Biochemist: The target is a ribosomal L7Ae/L30e/S12e/Gadd45 family protein from Nanoarchaeota archaeon, possibly one domain of it: MSLTELKKALKEKTITFGTEKTLKMLRDGKAKKVFISSNCPEATKETIEYYVKLNNIDLIKLRIPNDEIGLTCKKQFGISVLCY
The starting binder is a nanobody: EVQLVESGGGLVQPGGSLRLSCAASGVTFSDSIMGWFRQAPGKGREFVATHIRVSSGGRTNYADSVKGRFTISRDNAGNSVYLQMNSLRAEDTAVYYCLFDDLSLRGFGPANIYWGQGTQVTVSS

Computed backbone of the complex, before any changes:
């Protein structure tokens, strides 16, 4: 279960939240690791997988949905995609 | 209309070398990715290498299986990409596809990329 990796990243890293911001980080070569929710829309997941592969970085597919990720990250909104 | 033309494939012995070329036409050279995927018989397309050109700086990425053996490069105009393949192995046998992804104003993702027709690389003793 990769929730432990997310919680560690929240303590140790500056996190970028959201699909568009994560894609921009991937485009700019600034992303080191990407996390997606269990309920990430399929089109979004395919797009993230494509750019993660092209940048040869790790993608973590969390087993919790976006609203639980939002709660874990102490945000007022659900989070389907985040990166550092 | 973007069109991609691959060349340079062929039959080569293990340990040999090939250089693949891909020329793009109908493109505007702004932020873009060019690169290579490959597909062996009975398998899905596999990432090989990318050359990413963005205004903040360019970079290259390689699949672990080819790192140290393959080198991607791109011409100054940015409309051609090359893959120098050294120390070739039987497992490198595949159809190699060039890709172009315009990062400037389109959406993101595989639905918005252009693919070439593919060039066959066969590594056999």
Both chains are numbered sequentially, not by an antibody scheme. What does the site look like?

Structural biologist: It has two helical stretches of the target, T19 to D28 and T47 to N55, plus the loop residues G29, A31 and N56. Leucines and tyrosines offer greasy and aromatic surface, with charged residues such as R27 and D28 among them. In the starting model, the binder's I33, F37, F47 and T50 pack on the target's L54, while CDR3 reaches Y50, Y51 and R27. All structures and binding effects discussed here are computed, not measured, and whether any design really binds is unknown.

Biochemist: Round 1 combines R59D, L99I and F108Y. In CDR2, R59 hydrogen-bonds to the target's N55 and the backbone of L26 and R27, and packs on G29. In CDR3, L99 just grazes Y50, and F108 packs on L23, R27 and Y51. What happens?

Structural biologist: Predicted affinity is much lower, so the starting design remains the template. The variant's pose is too uncertain to read new contacts. One likely factor is R59D, which replaces a long, positive side chain with a short, negative one.

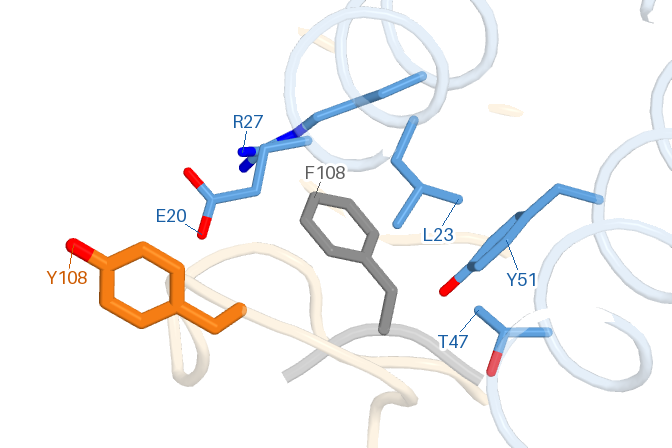
Close-up of F108Y, the variant laid onto the earlier design's pose, with the old side chain gray, the new one orange and target residues E20, L23, R27, T47 and Y51 blue. Throughout, dashed lines are the polar contacts of just the one model drawn; the description keeps to bonds found in a majority of the models.

Biochemist: Round 2 pairs F108L with A111V, both in CDR3. F108 has the packing just described; A111 has no steady target contact.

Structural biologist: This variant is expected to be a weaker binder, and the template stays. Its pose can't be trusted either. Leucine lacks phenylalanine's ring, which may cost packing here, but the pair isn't separated.

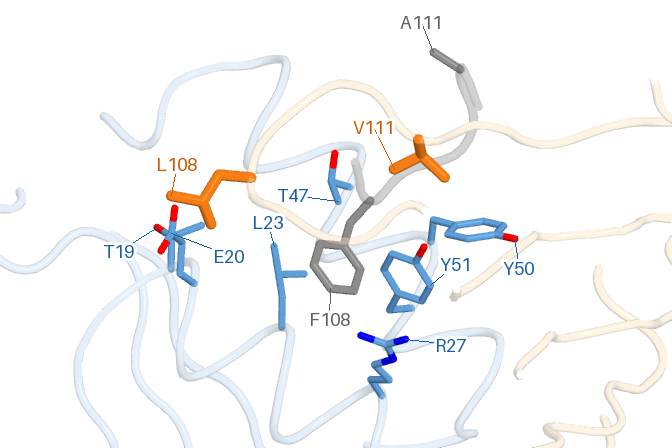
Close-up of F108L and A111V, the variant laid onto the earlier design's pose, with target residues T19, E20, L23, R27, T47, Y50 and Y51.

Biochemist: Round 3 joins I33L, I52S and F108L. I33, in CDR1, packs on the target's Y51 and L54. I52, in CDR2, makes only slight contact with R27, L54 and N55. F108 is as before.

Structural biologist: Computed binding goes down sharply, leaving the template unchanged. With no dependable pose, the contacts can't assign blame. I52S does swap a greasy side chain for a small polar one, a plausible contributor.

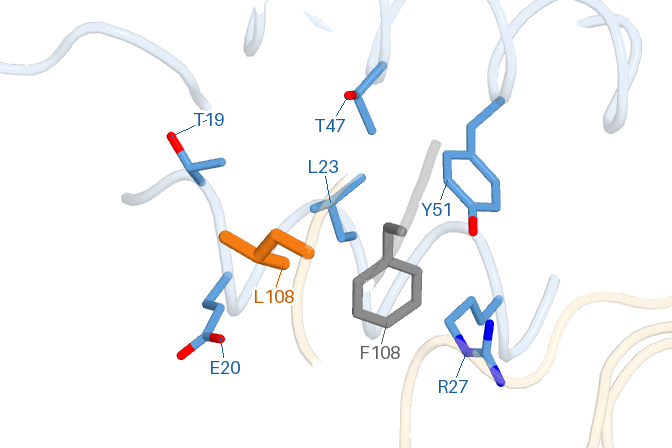
Close-up of F108L, with target residues T19, E20, L23, R27, T47 and Y51.

Biochemist: Round 4 is D31Y+R59T. D31, in CDR1, forms a salt bridge with the target's R27, and R59 still has its hydrogen bonds near L26, R27 and N55.

Structural biologist: Predicted affinity is lower, and the template holds. The new contacts are unresolved. Both mutations remove a charge, and tyrosine can't form D31's salt bridge, so lost electrostatics are a reasonable inference.

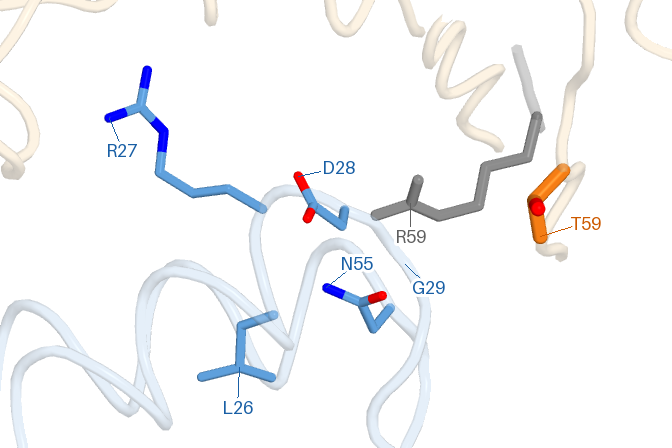
Close-up of R59T, with target residues L26, R27, D28, G29 and N55.

Biochemist: Round 5 keeps D31Y but pairs it with D101I. D101, in CDR3, hydrogen-bonds to the target's Y50 and Y51 and packs on Y50.

Structural biologist: It is expected to be a far weaker binder; the template is unchanged. Again the pose is unreliable. Isoleucine's side chain can't hydrogen-bond to the tyrosines, which probably hurts, though D31Y may share the cost.

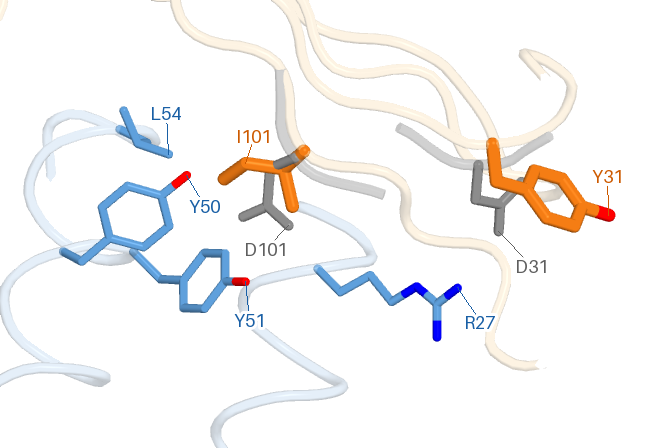
Close-up of D101I and D31Y, the variant laid onto the earlier design's pose, with target residues R27, Y50, Y51 and L54.

Biochemist: Round 6 is G109L+P110F, two larger greasy side chains in CDR3. G109 lightly touches the target's T47 and Y51; P110 lightly touches T47 and Y50.

Structural biologist: Computed binding goes down, so the template stays. Yet L109 now packs on T47, and F110 on E46, T47 and Y50. Meanwhile R59 loses its hydrogen bonds to L26, R27 and N55. Perhaps the added bulk doesn't repay that polar loss.

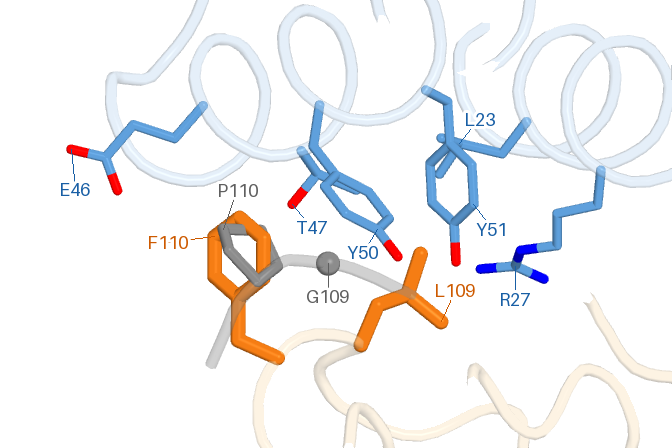
Close-up of G109L and P110F, with target residues L23, R27, E46, T47, Y50 and Y51.

Biochemist: Round 7 brings I52M, R106G and G107P. I52 has only its light contacts with R27, L54 and N55, and the two CDR3 residues have no steady contact.

Structural biologist: Predicted affinity is higher, and this triple variant becomes the template. The pose shifts: M52 packs on the target's R27 and G29, P107's backbone hydrogen-bonds to R27, and G106 lies close to R27. Elsewhere, R53 forms a salt bridge with D28, S56 hydrogen-bonds to D28, and F47 packs on N56. R59 loses its earlier hydrogen bonds. The new contacts with D28 may help, but no single mutation can take the credit.

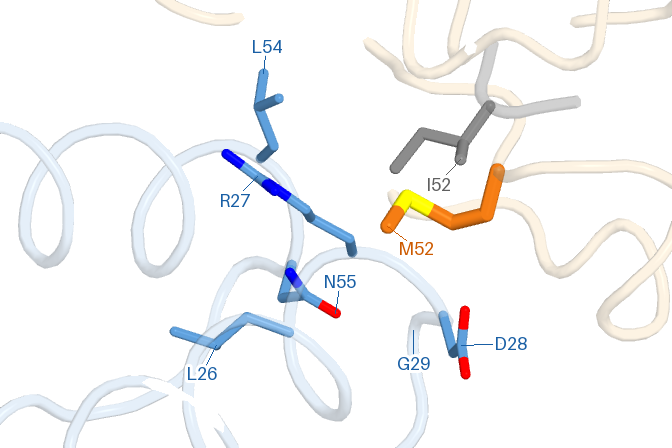
Close-up of I52M, with target residues L26, R27, D28, G29, L54 and N55.

Biochemist: Round 8 tests D101P+F108S on that new template. D101 still hydrogen-bonds to Y50 and Y51, while F108 now packs on the target's E20.

Structural biologist: This is expected to be a much weaker binder, and the template remains. No pose is firm enough to interpret. Proline, like isoleucine before it, has no side-chain group to hydrogen-bond to the tyrosines, a likely part of the loss.

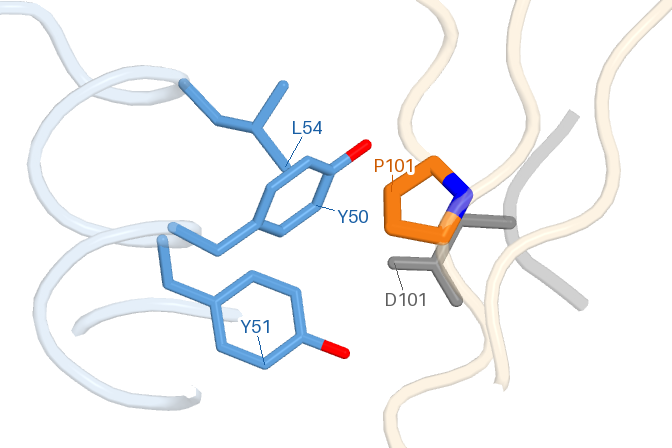
Close-up of D101P, with target residues Y50, Y51 and L54.

Biochemist: Round 9 is R59G+P107M+F108V. In this pose, R59's side chain hydrogen-bonds to the backbone of G29, P107's backbone to R27, and F108 packs on E20.

Structural biologist: Computed binding barely moves, so the template isn't replaced. G59 touches nothing steadily, but M107 keeps the backbone hydrogen bond and V108 still packs on E20. F47 loses N56 and M52 loses R27. The surviving CDR3 contacts may explain the tolerance.

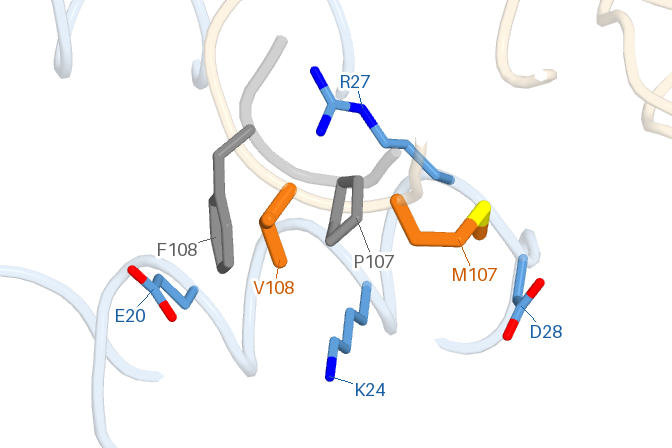
Close-up of F108V and P107M, with target residues E20, K24, R27 and D28.

Biochemist: Round 10 has S56V in CDR2 with L99F and D101V in CDR3. S56 hydrogen-bonds to and packs on the target's D28, L99 packs on L54, and D101 has its tyrosine contacts.

Structural biologist: Predicted affinity is much lower, and the template stands. The model leaves the new contacts unclear. S56V and D101V both replace hydrogen-bonding side chains with greasy ones, probably a poor trade, but L99F is a possible cause too.

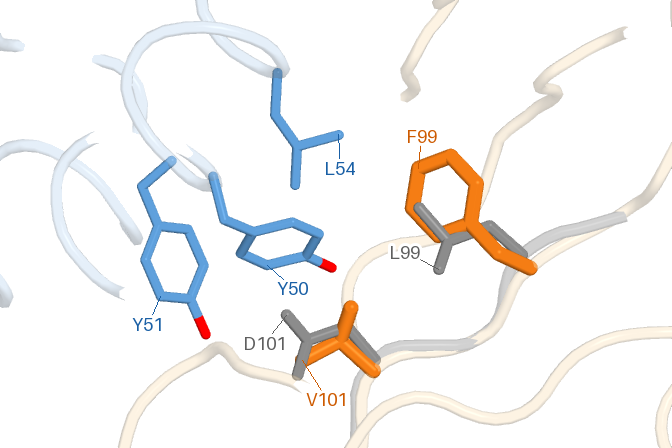
Close-up of D101V and L99F, the variant laid onto the earlier design's pose, with target residues Y50, Y51 and L54.

Biochemist: Round 11 is R59L+L103V+F108Y. R59 contacts G29, L103 packs on the target's R27, and F108 packs on E20.

Structural biologist: There is essentially no change in predicted binding, and the template is kept. L59 packs on G29, V103 still packs on R27, and Y108 only brushes R27. M52 trades R27 for L54 and N55. Valine is greasy like leucine, which may be why position 103 keeps its contact.

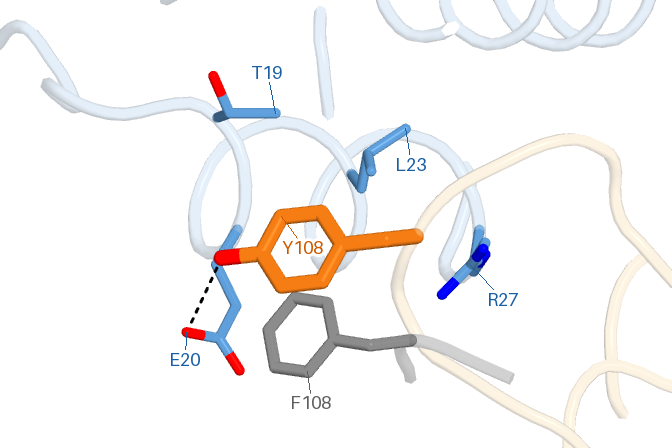
Close-up of F108Y, with target residues T19, E20, L23 and R27.

Biochemist: Round 12 pairs T50I with L99V. T50, in CDR2, hydrogen-bonds to the backbone of the target's L54 and packs on it; L99 also packs on L54.

Structural biologist: It is expected to be a weaker binder, so the template stays. I50 still packs on L54 but loses the hydrogen bond, as isoleucine's side chain must. V99 packs on Y50 instead. N61 loses N55, Y62 loses N56, and D101 loses its hydrogen bond to Y50. Lost polar contacts are the likely reason.

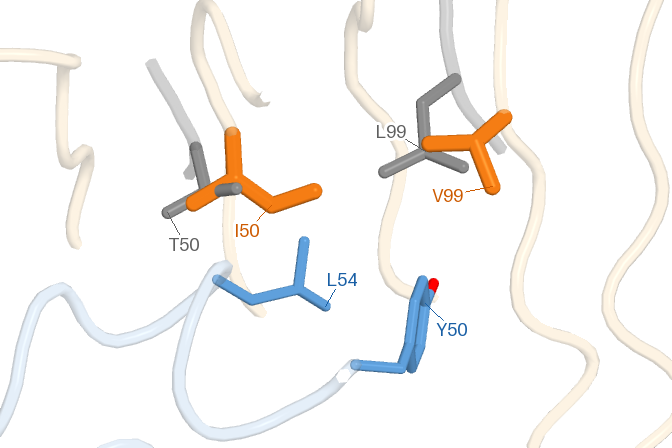
Close-up of T50I and L99V, with target residues Y50 and L54.

Biochemist: Round 13 is A111V+I113K in CDR3. A111 has no steady contact, and I113 packs on the target's Y50.

Structural biologist: Computed binding goes up, and this pair joins the template. V111 now packs on Y51, K113 still packs on Y50, and G109's backbone hydrogen-bonds to R27. Valine's larger greasy surface may help, though A111V appeared in a losing pair in round 2, in the earlier pose.

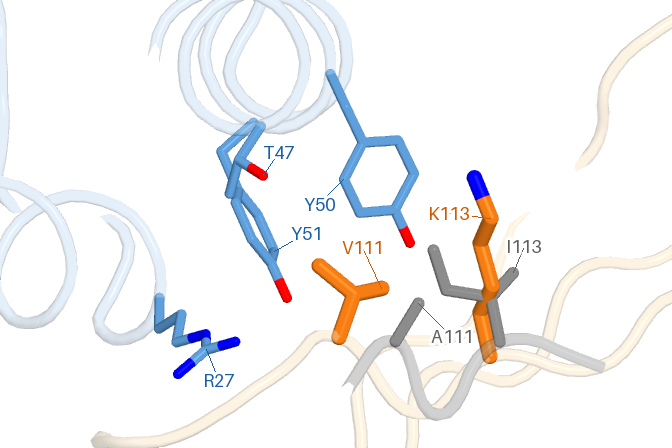
Close-up of A111V and I113K, with target residues R27, T47, Y50 and Y51.

Biochemist: Round 14 is S55G+L105G+F108L. S55 and L105 have no steady contacts; F108 packs on the target's E20 and K24.

Structural biologist: Predicted affinity is higher again, and the triple variant becomes the template. L108 packs on E20, while neither glycine touches the target steadily. L103 gains packing on Y51, and its backbone and G106's now hydrogen-bond to R27. P107 and G109 lose theirs, and D101 no longer packs on Y51. The contacts are reshuffled without isolating a cause.

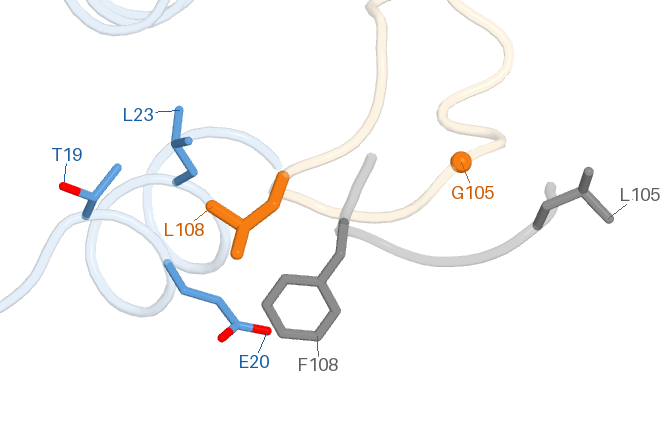
Close-up of F108L and L105G, the old binder laid onto the new pose, with target residues T19, E20 and L23.

Biochemist: Round 15 is S56V+P107K. S56 hydrogen-bonds to the backbone of the target's D28, and P107 now packs on E20, L23, K24 and R27.

Structural biologist: This one is expected to be a far weaker binder; the template stays. Neither new residue keeps a steady contact, and R53 loses its salt bridge with D28. F37 loses K53 and F47 loses N56, while R59, M52 and V54 pick up replacements. Lysine's positive charge may be unwelcome near K24 and R27.

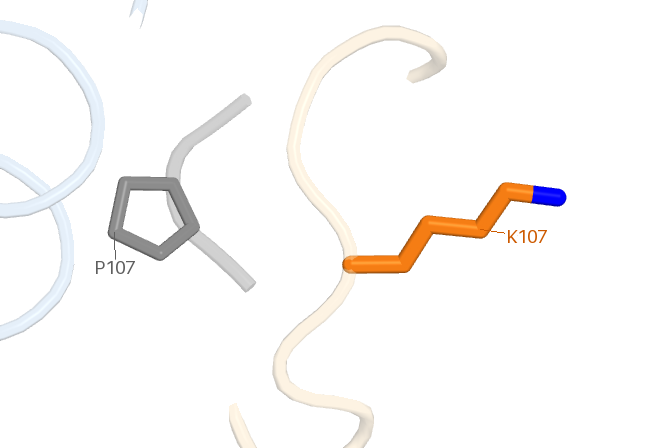
Close-up of P107K, the old binder laid onto the new pose, with no target residue close enough to be drawn.

Biochemist: Round 16 is M52N+L103Y+V111Q. M52 packs on the target's G29, L103 packs on R27 and Y51 with a backbone hydrogen bond to R27, and V111 packs on Y50 and Y51.

Structural biologist: Computed binding falls steeply, and the template is untouched. No convincing pose emerges. M52N and V111Q put polar groups where greasy ones pack, a plausible cause, though L103Y can't be excluded.

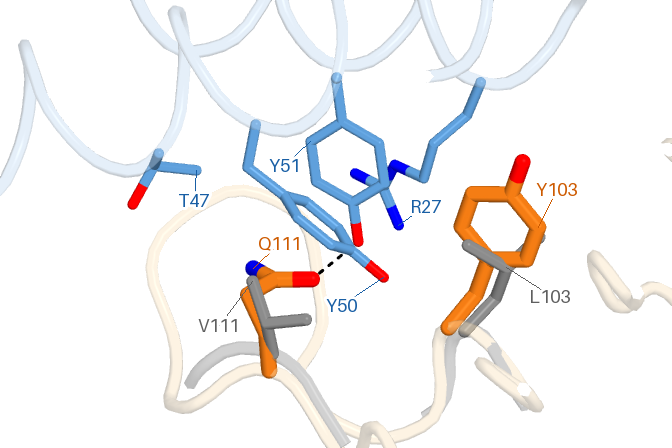
Close-up of L103Y and V111Q, with target residues R27, T47, Y50 and Y51.

Biochemist: Which design finishes on top?

Structural biologist: The round 14 template, with a predicted affinity far above the start's: EVQLVESGGGLVQPGGSLRLSCAASGVTFSDSIMGWFRQAPGKGREFVATHMRVGSGGRTNYADSVKGRFTISRDNAGNSVYLQMNSLRAEDTAVYYCLFDDLSGGPLGPVNKYWGQGTQVTVSS

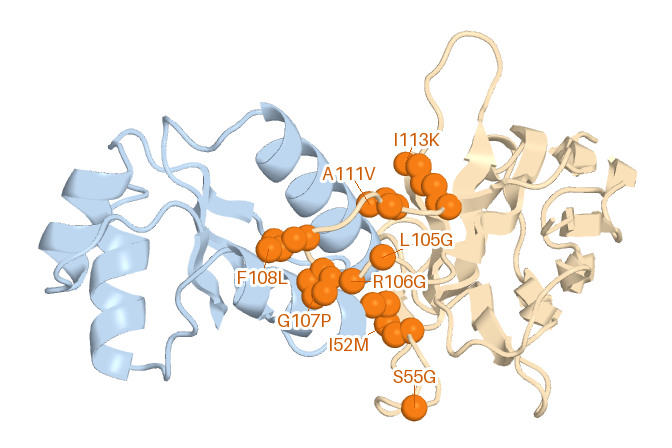
The whole final complex, target pale blue and binder pale orange, with side chains that differ from the start as orange spheres.

Biochemist: So what does this target want from a binder?

Structural biologist: The predictions favor an acidic D101 facing the target's Y50 and Y51: isoleucine, proline and valine there all came with large losses, though always alongside other mutations. Around L54, they favor greasy I33, F37, F47 and L99, plus T50, which can also hydrogen-bond. Near D28, they favor R53 for charge and S56 for hydrogen bonding; both S56V combinations did badly.

For CDR3, keep a modest greasy residue at 103, where valine was tolerated but tyrosine came with a large loss, and at 111, where valine packs on the tyrosines. At 107, proline or methionine looks safer than lysine. Methionine suits 52 better than serine or asparagine, as far as combined mutations can show. Position 108 is forgiving in the shifted pose, except perhaps to serine, and R59 also matters less there. Avoid giving up polar contacts for bulk alone, and test mutations singly before trusting any one of these lessons.